Substitutions in a nanobody against a cohesin domain-containing protein

The target was a cohesin domain-containing protein from Candidatus Nomurabacteria, possibly a single domain of it.

Target sequence: MIFLKLIIVLTYSMNNHFTKIKQIRYKALAFGVLTVFLLGFTPAYASTFKVSQENLVVKKGDVIKLVVSVDSRNNKNYTFKSSIKFPADLVSVHSWQWNDSWMPIVVAGYDSIDNVNGSIVRTGGYPGGIISQKEFGVITFIAKKDGKGVITLNGGDSFILNADGEDTLIK

Starting nanobody, numbered sequentially rather than by an antibody scheme: EVQLVESGGGLVQTGDSLRLSCAASGSILSTSTSAWFRQAPGKQRELVARVIPDGSTAYADFAKVRFTISRDTAKQTVYLQMSSLRPEDTAVYYCAVVHGLGLYWGQGTQVTVSS

Folding the sequences together gives this model.
Amino acid sequence: MIFLKLIIVLTYSMNNHFTKIKQIRYKALAFGVLTVFLLGFTPAYASTFKVSQENLVVKKGDVIKLVVSVDSRNNKNYTFKSSIKFPADLVSVHSWQWNDSWMPIVVAGYDSIDNVNGSIVRTGGYPGGIISQKEFGVITFIAKKDGKGVITLNGGDSFILNADGEDTLIK
Amino acid sequence: EVQLVESGGGLVQTGDSLRLSCAASGSILSTSTSAWFRQAPGKQRELVARVIPDGSTAYADFAKVRFTISRDTAKQTVYLQMSSLRPEDTAVYYCAVVHGLGLYWGQGTQVTVSS
Repeated sequence: MIFLKLIIVLTYSMNNHFTKIKQIRYKALAFGVLTVFLLGFTPAYASTFKVSQENLVVKKGDVIKLVVSVDSRNNKNYTFKSSIKFPADLVSVHSWQWNDSWMPIVVAGYDSIDNVNGSIVRTGGYPGGIISQKEFGVITFIAKKDGKGVITLNGGDSFILNADGEDTLIK
Repeated sequence: EVQLVESGGGLVQTGDSLRLSCAASGSILSTSTSAWFRQAPGKQRELVARVIPDGSTAYADFAKVRFTISRDTAKQTVYLQMSSLRPEDTAVYYCAVVHGLGLYWGQGTQVTVSS
């Protein structure tokens, strides 16, 4: 009933006192307006970073490739900062590789590899923006010993920005 | 504010070479990501090549063999050397630079390759 009230108000906005109660009872216009409204909009949810695996099971000398991806989830995002924690006693970052049309931002605070404390920060712009999923880059780890560990996103040090500079990253 | 000015475009024939230049304002290129993009009529702007501050490069598949991106940080200029040009390379070529958190574009230079 509330949903039909909204549709009737949208289709008959000329007179707001006269028929709100009456129009709620009649559903014919709601069908047409609802269809156009749903077709005209796609919902946007908080954007995310994804990693190809969060749990590492390794042997000394293993080479592990971790794919980092973005999912903009219908936000149009242009700037992406990924701060990832890894178990530095278990693995070290050997390299990072950018793919596609990424434009890396290599200034202090936005680009670092810390194999002592287990942190990698990578920041990139994407001309034209991203509204869906895209590969951000690939981390190559080398295992220092046998064991298990966890890869985590540092959400407090990460962001995903739209054209207005608003952070759309899930918190 | 970063300003970028492209030059070196023009009308050439299939098989010709061209060198595009992009002059940047200020002394920024050693710490910036620089790129060439192109846009043909009715198509989306697409990456041709980019170079990051450590000198590493990346190329679109169509550019890997025939095009070379380079920079001269003393002259604050980014280059695109294009060889074996084909009619499908006809486009407006844009210089792009990421400096700090900003992305900057030049006005573009037209490249037209005739049969």

The structures and binding effects described here may be plausible, but all were predicted and none measured.

The first step changed the binder's proline 53 to tryptophan in CDR2, where the proline had rested against target Val106. The modelled interface deteriorated sharply, and no reliable bound arrangement emerged. The bulky indole may not have fitted, or the loop may have needed proline's rigidity. The starting nanobody remained the working design.

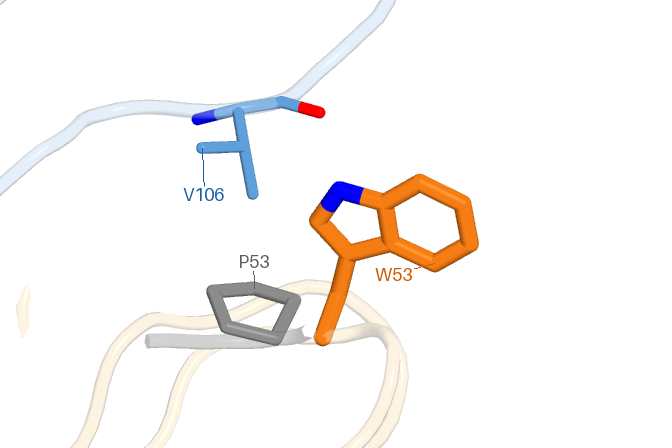
Proline 53 to tryptophan near target Val106, with the old side chain in gray, the new in orange and target residues in blue. Each close-up shows one of several predicted models, with close polar atoms joined by dashes; a bond that most other predictions lack is treated as absent in the text.

The next step changed leucine 103 to asparagine in CDR3. The leucine had lain against target Pro127. The modelled interface improved, and this became the working design. Asn103 still touched Pro127, but also met the target's Tyr78 and Gly125 and hydrogen-bonded to Thr79 and the backbones of Tyr78 and Tyr126. The backbone of binder Leu101 gained a bond to Thr79 too. An amide can both donate and accept hydrogen bonds, so it probably satisfied polar groups that leucine could not.

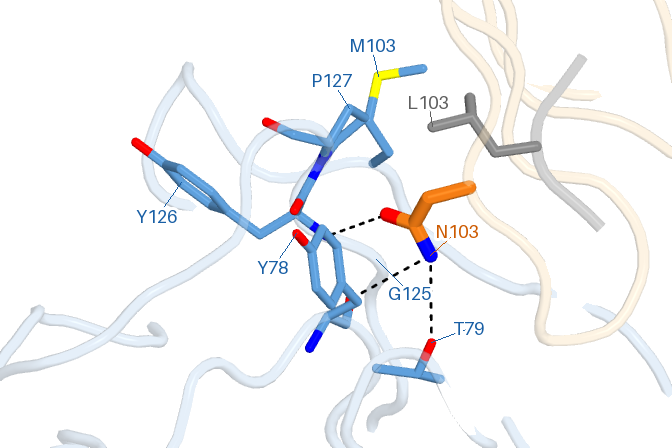
Leucine 103 to asparagine, with target Tyr78, Thr79, Gly125, Tyr126 and Pro127.

Threonine 33 to isoleucine, in CDR1, was then paired with glycine 100 to leucine, in CDR3. The threonine had touched target Met103 and hydrogen-bonded to the backbone of Pro104, while the glycine only grazed Ile105. The modelled interface deteriorated badly, and both were discarded. No dependable pose was found. Losing the hydroxyl or crowding the loop could each have contributed.

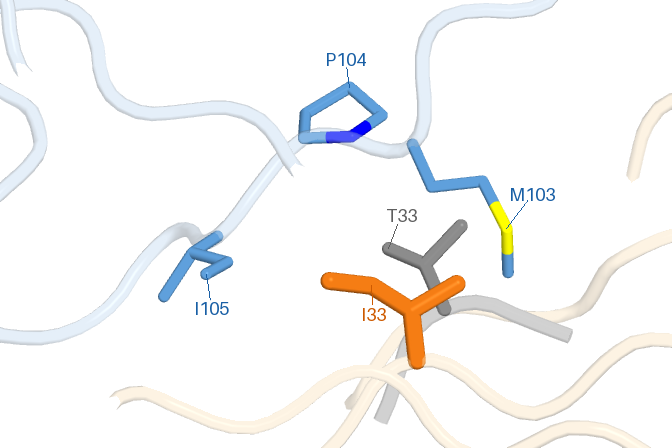
Threonine 33 to isoleucine, with target Met103, Pro104 and Ile105.

Another step combined threonine 33 to proline, proline 53 to methionine and leucine 101 to valine. Thr33 and Pro53 had the contacts already described, and Leu101, in CDR3, lay against the target's Thr79, Tyr110 and Phe159. A large deterioration of the modelled interface followed, so none was kept. Met53 still reached target Val106, but Pro33 lacked the bond to Pro104, and the shorter Val101 touched Tyr110 and Leu161 while losing Phe159. Binder Asn103 also lost its bonds to the target backbone, so the damage seemed distributed.

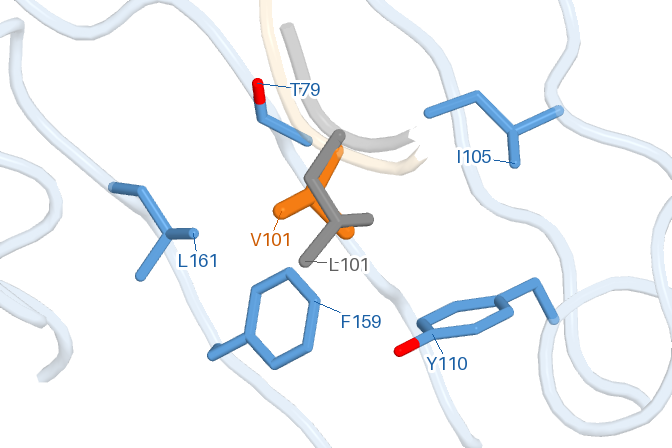
Leucine 101 to valine, with target Thr79, Tyr110, Phe159 and Leu161.

Next came arginine 50 to threonine in CDR2, glycine 100 to serine and asparagine 103 to isoleucine. The arginine had hydrogen-bonded to the backbones of target Asp100 and Trp102, the glycine had brushed Ile105, and the asparagine had bonded to Tyr78, Thr79 and Tyr126. The modelled interface deteriorated severely, leaving the working design unchanged. The binder could not be placed with confidence, plausibly because polar anchors in separate loops were removed together.

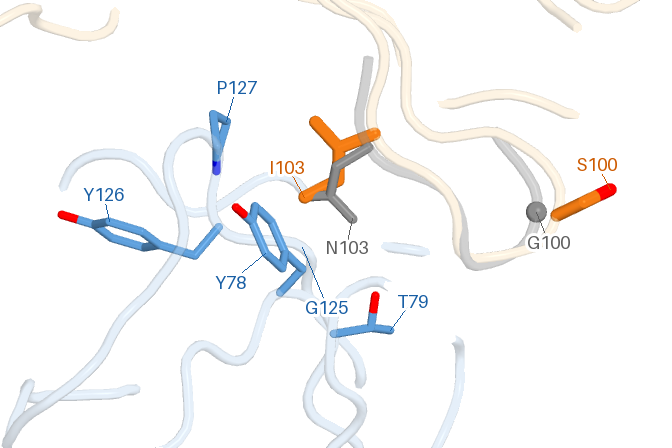
Asparagine 103 to isoleucine and glycine 100 to serine, with target Tyr78, Thr79, Tyr126 and Pro127.

The following step made threonine 33 to tyrosine and glycine 100 to isoleucine, at the positions facing target Met103 and Pro104, and Ile105, respectively. Here the modelled interface deteriorated greatly, and the pair was dropped. Again there was no trustworthy pose. Both replacements added bulk where room may have been scarce, though their effects could not be separated.

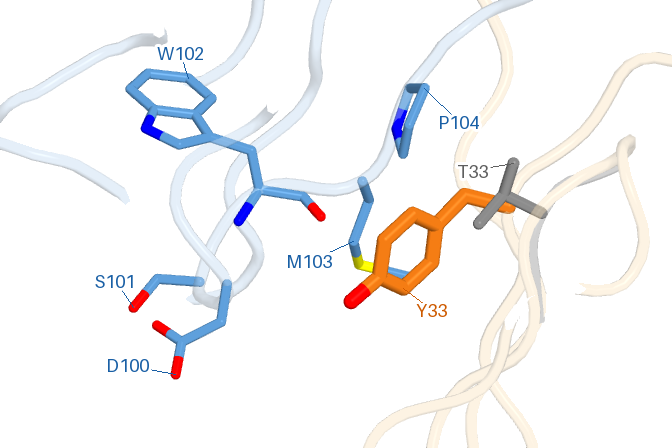
Threonine 33 to tyrosine, with the target stretch from Asp100 to Pro104.

Serine 30 to alanine, in CDR1, came with alanine 58 to histidine, in CDR2. Neither original residue touched the target consistently. The modelled interface improved, and both entered the working design. Ala30 stayed out of contact, whereas His58 hydrogen-bonded to target Asp100. An imidazole is a good partner for an acidic residue, making this a likely explanation, although neither substitution was tested alone.

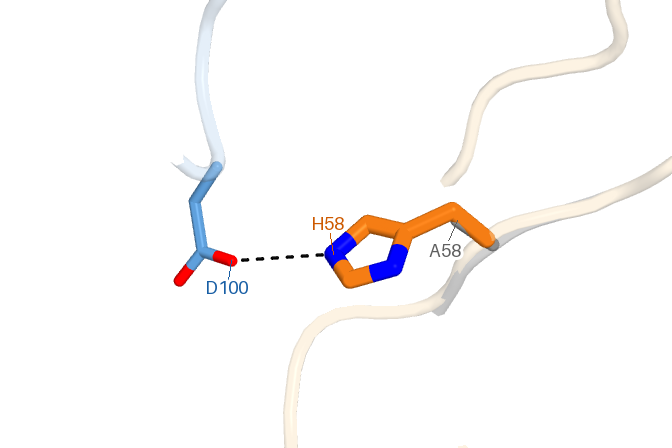
Alanine 58 to histidine, with target Asp100.

Within CDR3, valine 98 to isoleucine, leucine 101 to phenylalanine and asparagine 103 to glycine were tried together. The valine had touched target Met103 and Ile105, the leucine Thr79, Tyr110 and Phe159, and the asparagine Tyr78, Thr79 and Tyr126. The set caused the modelled interface to deteriorate steeply and was rejected. Ile98 and Phe101 preserved most of the packing, but Gly103 made no lasting contact, which made the missing amide the leading suspect.

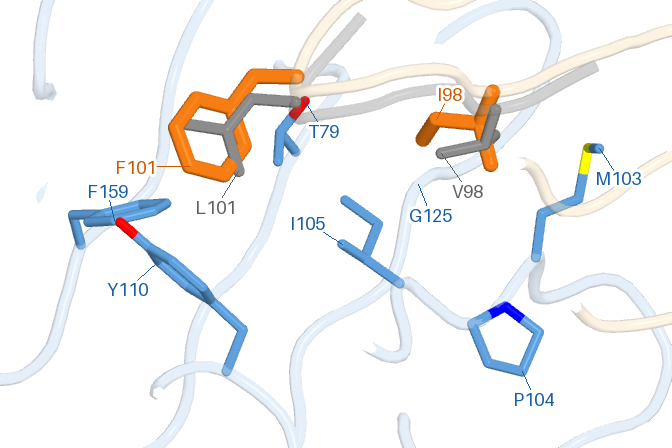
Leucine 101 to phenylalanine and valine 98 to isoleucine, with target Thr79, Met103, Ile105, Tyr110 and Phe159.

A further step made threonine 33 to serine, histidine 58 to serine and asparagine 103 to phenylalanine. The old residues had hydrogen-bonded to target Pro104, to Asp100, and to Tyr78, Thr79 and Tyr126, respectively. The modelled interface deteriorated heavily, and the working design stood. Ser33 kept its bond, but Ser58 lost touch with the target, and Phe103 merely packed against the target's Met103, Tyr126 and Pro127. Binder Leu101 also lost its bond to Thr79. Added nonpolar contact apparently could not repay these losses.

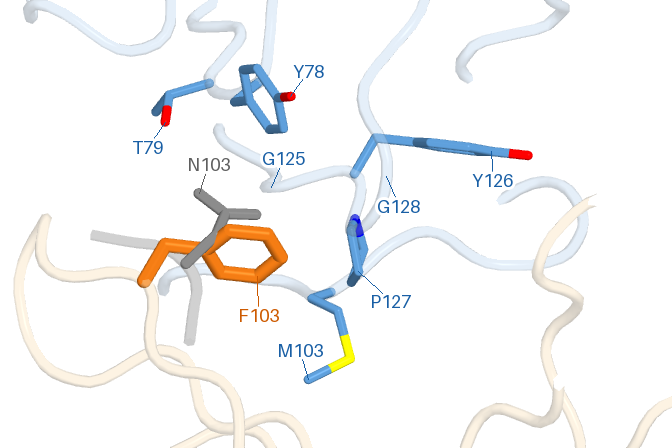
Asparagine 103 to phenylalanine, with target Tyr78, Thr79, Met103, Tyr126 and Pro127.

Leucine 101 to tyrosine was then joined with asparagine 103 to proline. The leucine had nestled against target Thr79, Tyr110 and Phe159, beside the asparagine's hydrogen bonds. The result was a major deterioration of the modelled interface, and neither was retained. Tyr101 kept only its backbone bond to Thr79, while Pro103 touched target Tyr78 and Pro127 without bonding. Hydrophobic packing and polar pairing had both suffered, and either may have mattered.

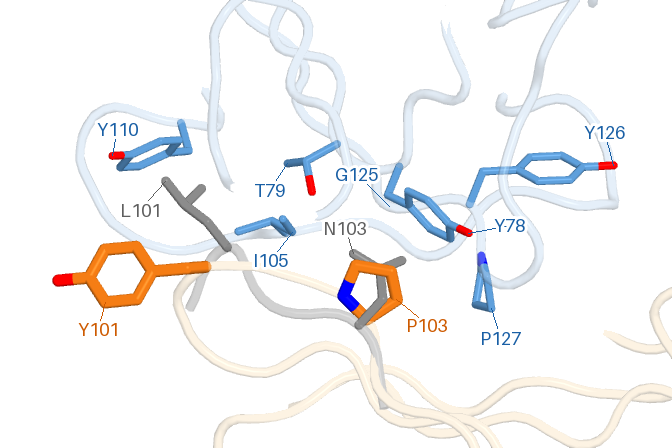
Leucine 101 to tyrosine and asparagine 103 to proline, with target Tyr78, Thr79, Tyr110 and Pro127.

The next step brought serine 56 to threonine in CDR2, with valine 98 to alanine and glycine 102 to asparagine in CDR3. Only the valine had regularly touched the target, at Met103 and Ile105. The modelled interface improved, and the working design took all three. Ala98 touched only Met103, and Thr56 and Asn102 made no stable contact. In the binder's framework, Arg45 gained a bond to the backbone of target Pro127 and Phe37 reached Ser101, although binder Asn103 lost its bond to Tyr126. The binder may have settled differently, but the contacts did not show which substitution helped.

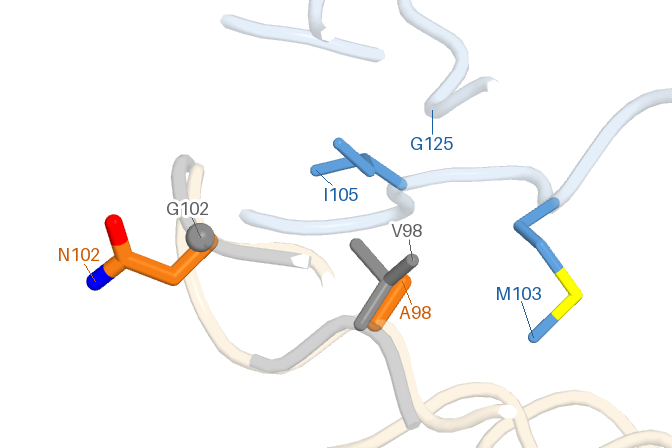
Valine 98 to alanine and glycine 102 to asparagine, with target Met103, Ile105 and Gly125.

Arginine 50 to threonine was then made alone. The arginine had lain against target Pro104 and bonded to the backbones of Asp100 and Trp102. The modelled interface deteriorated drastically, so arginine stayed. Thr50 scarcely reached Trp102, the binder shifted, and its Phe37, Arg45 and Leu47 lost contacts. Arginine's long reach and ability to donate hydrogen bonds to backbone carbonyls probably held the binder in position.

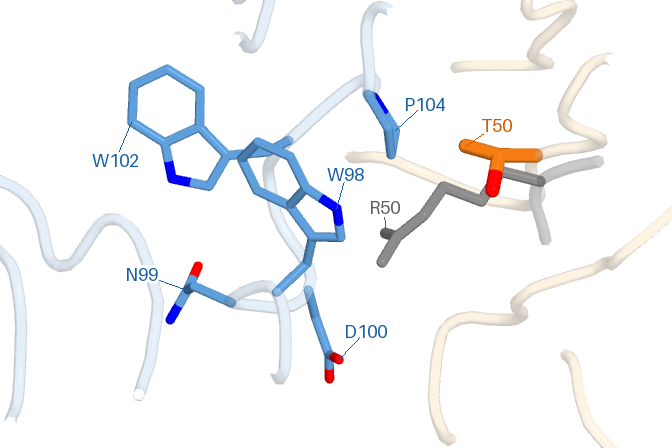
Arginine 50 to threonine, with target Asp100, Trp102 and Pro104.

Alanine 98 to isoleucine accompanied asparagine 103 to proline. The alanine had touched target Met103, and the asparagine had met Gly125 and bonded to Tyr78 and Thr79. The modelled interface deteriorated, and the pair was set aside. Ile98 extended to the target's Ile105 and Gly125, and Pro103 lay against Tyr78, Tyr126 and Pro127. However, the asparagine's bonds and binder Arg45's bond vanished, again suggesting that packing was a poor replacement.

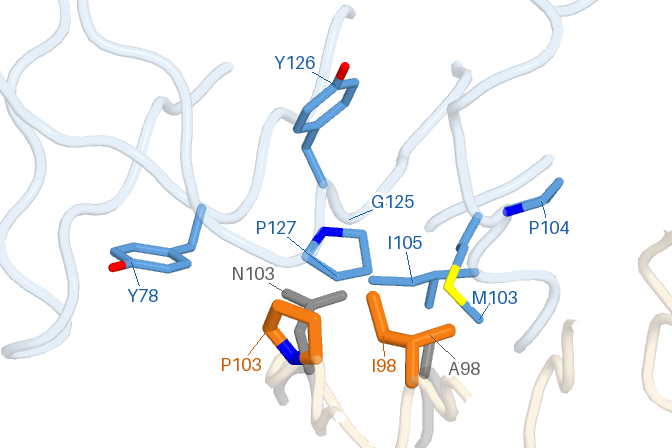
Asparagine 103 to proline and alanine 98 to isoleucine, with target Tyr78, Met103, Ile105, Gly125, Tyr126 and Pro127.

Histidine 58 to alanine was combined with asparagine 102 to arginine. The histidine had bonded to target Asp100, while the asparagine had no regular partner. With these the modelled interface deteriorated markedly, and both were abandoned. Neither new residue engaged the target, and binder Arg45 lost its bond. The result was consistent with a useful role for His58, though Arg102 might also have disturbed CDR3.

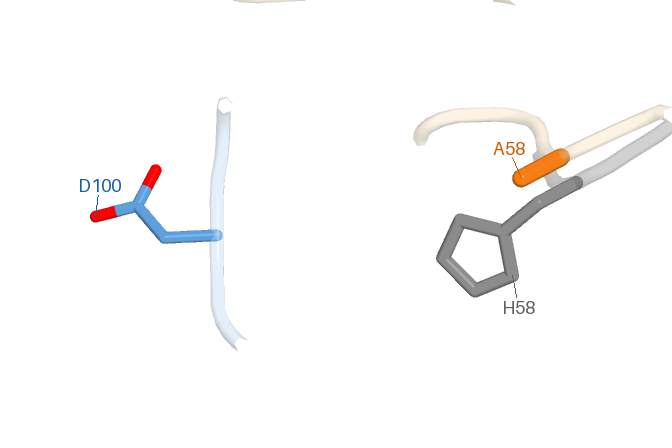
Histidine 58 to alanine, with target Asp100.

Asparagine 103 to glutamine lengthened the side chain that had bonded to target Tyr78 and Thr79 and touched Gly125. The modelled interface deteriorated, and asparagine was retained. Gln103 kept only the Gly125 contact, and binder Arg45 again lost its bond. Since the amide was unchanged, the extra methylene probably put it out of register with its partners.

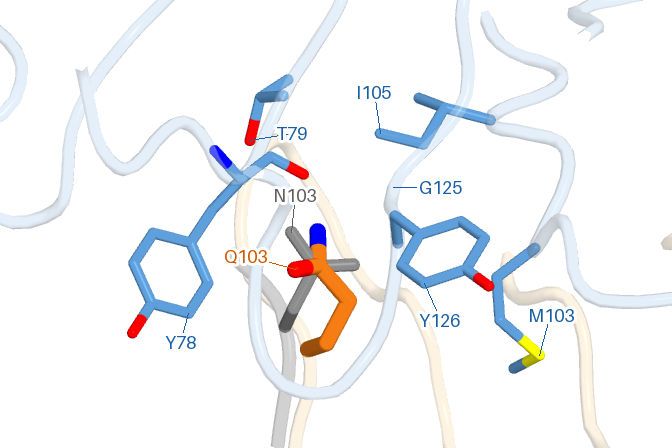
Asparagine 103 to glutamine, with target Tyr78, Thr79 and Gly125.

The best design overall carried Ala30, Thr56, His58, Ala98, Asn102 and Asn103. Its interface was confidently predicted and greatly improved over the starting model.

Final sequence: EVQLVESGGGLVQTGDSLRLSCAASGSILATSTSAWFRQAPGKQRELVARVIPDGTTHYADFAKVRFTISRDTAKQTVYLQMSSLRPEDTAVYYCAVAHGLNNYWGQGTQVTVSS

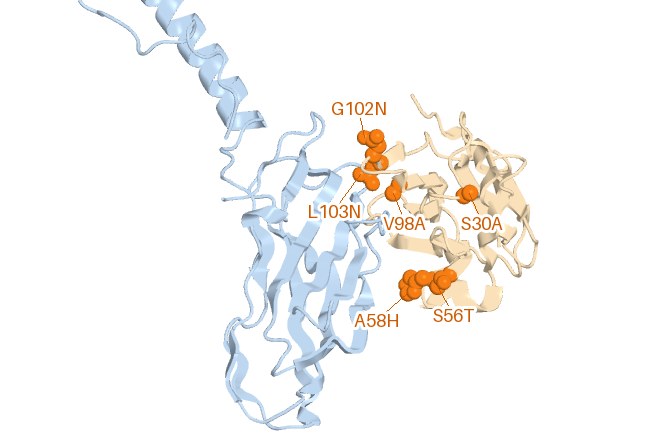
The whole final complex, with the target in pale blue, the binder in pale orange and side chains that differ from the start as orange spheres.

For this target, the predictions favored well-placed hydrogen bonds around a hydrophobic patch. The clearest preferences were binder Arg50, reaching the backbones of target Asp100 and Trp102, and the short amide of binder Asn103, pairing with Tyr78 and Thr79. Combined substitutions gave weaker support for histidine at 58 beside target Asp100, a small hydroxyl-bearing residue at 33 beside Pro104, and leucine at 101 against Thr79, Ile105, Tyr110 and Phe159. The binder's Ala35, Phe37, Ala96 and Ala98 covered target Met103, its Pro53 met Val106, and its Arg45 and Trp105 engaged Pro127.

The predictions argued against shortening Arg50, lengthening Asn103 or trading its amide for nonpolar packing, and placing tryptophan at 53. Less certainly, they also disfavored added bulk at binder positions 33 and 100.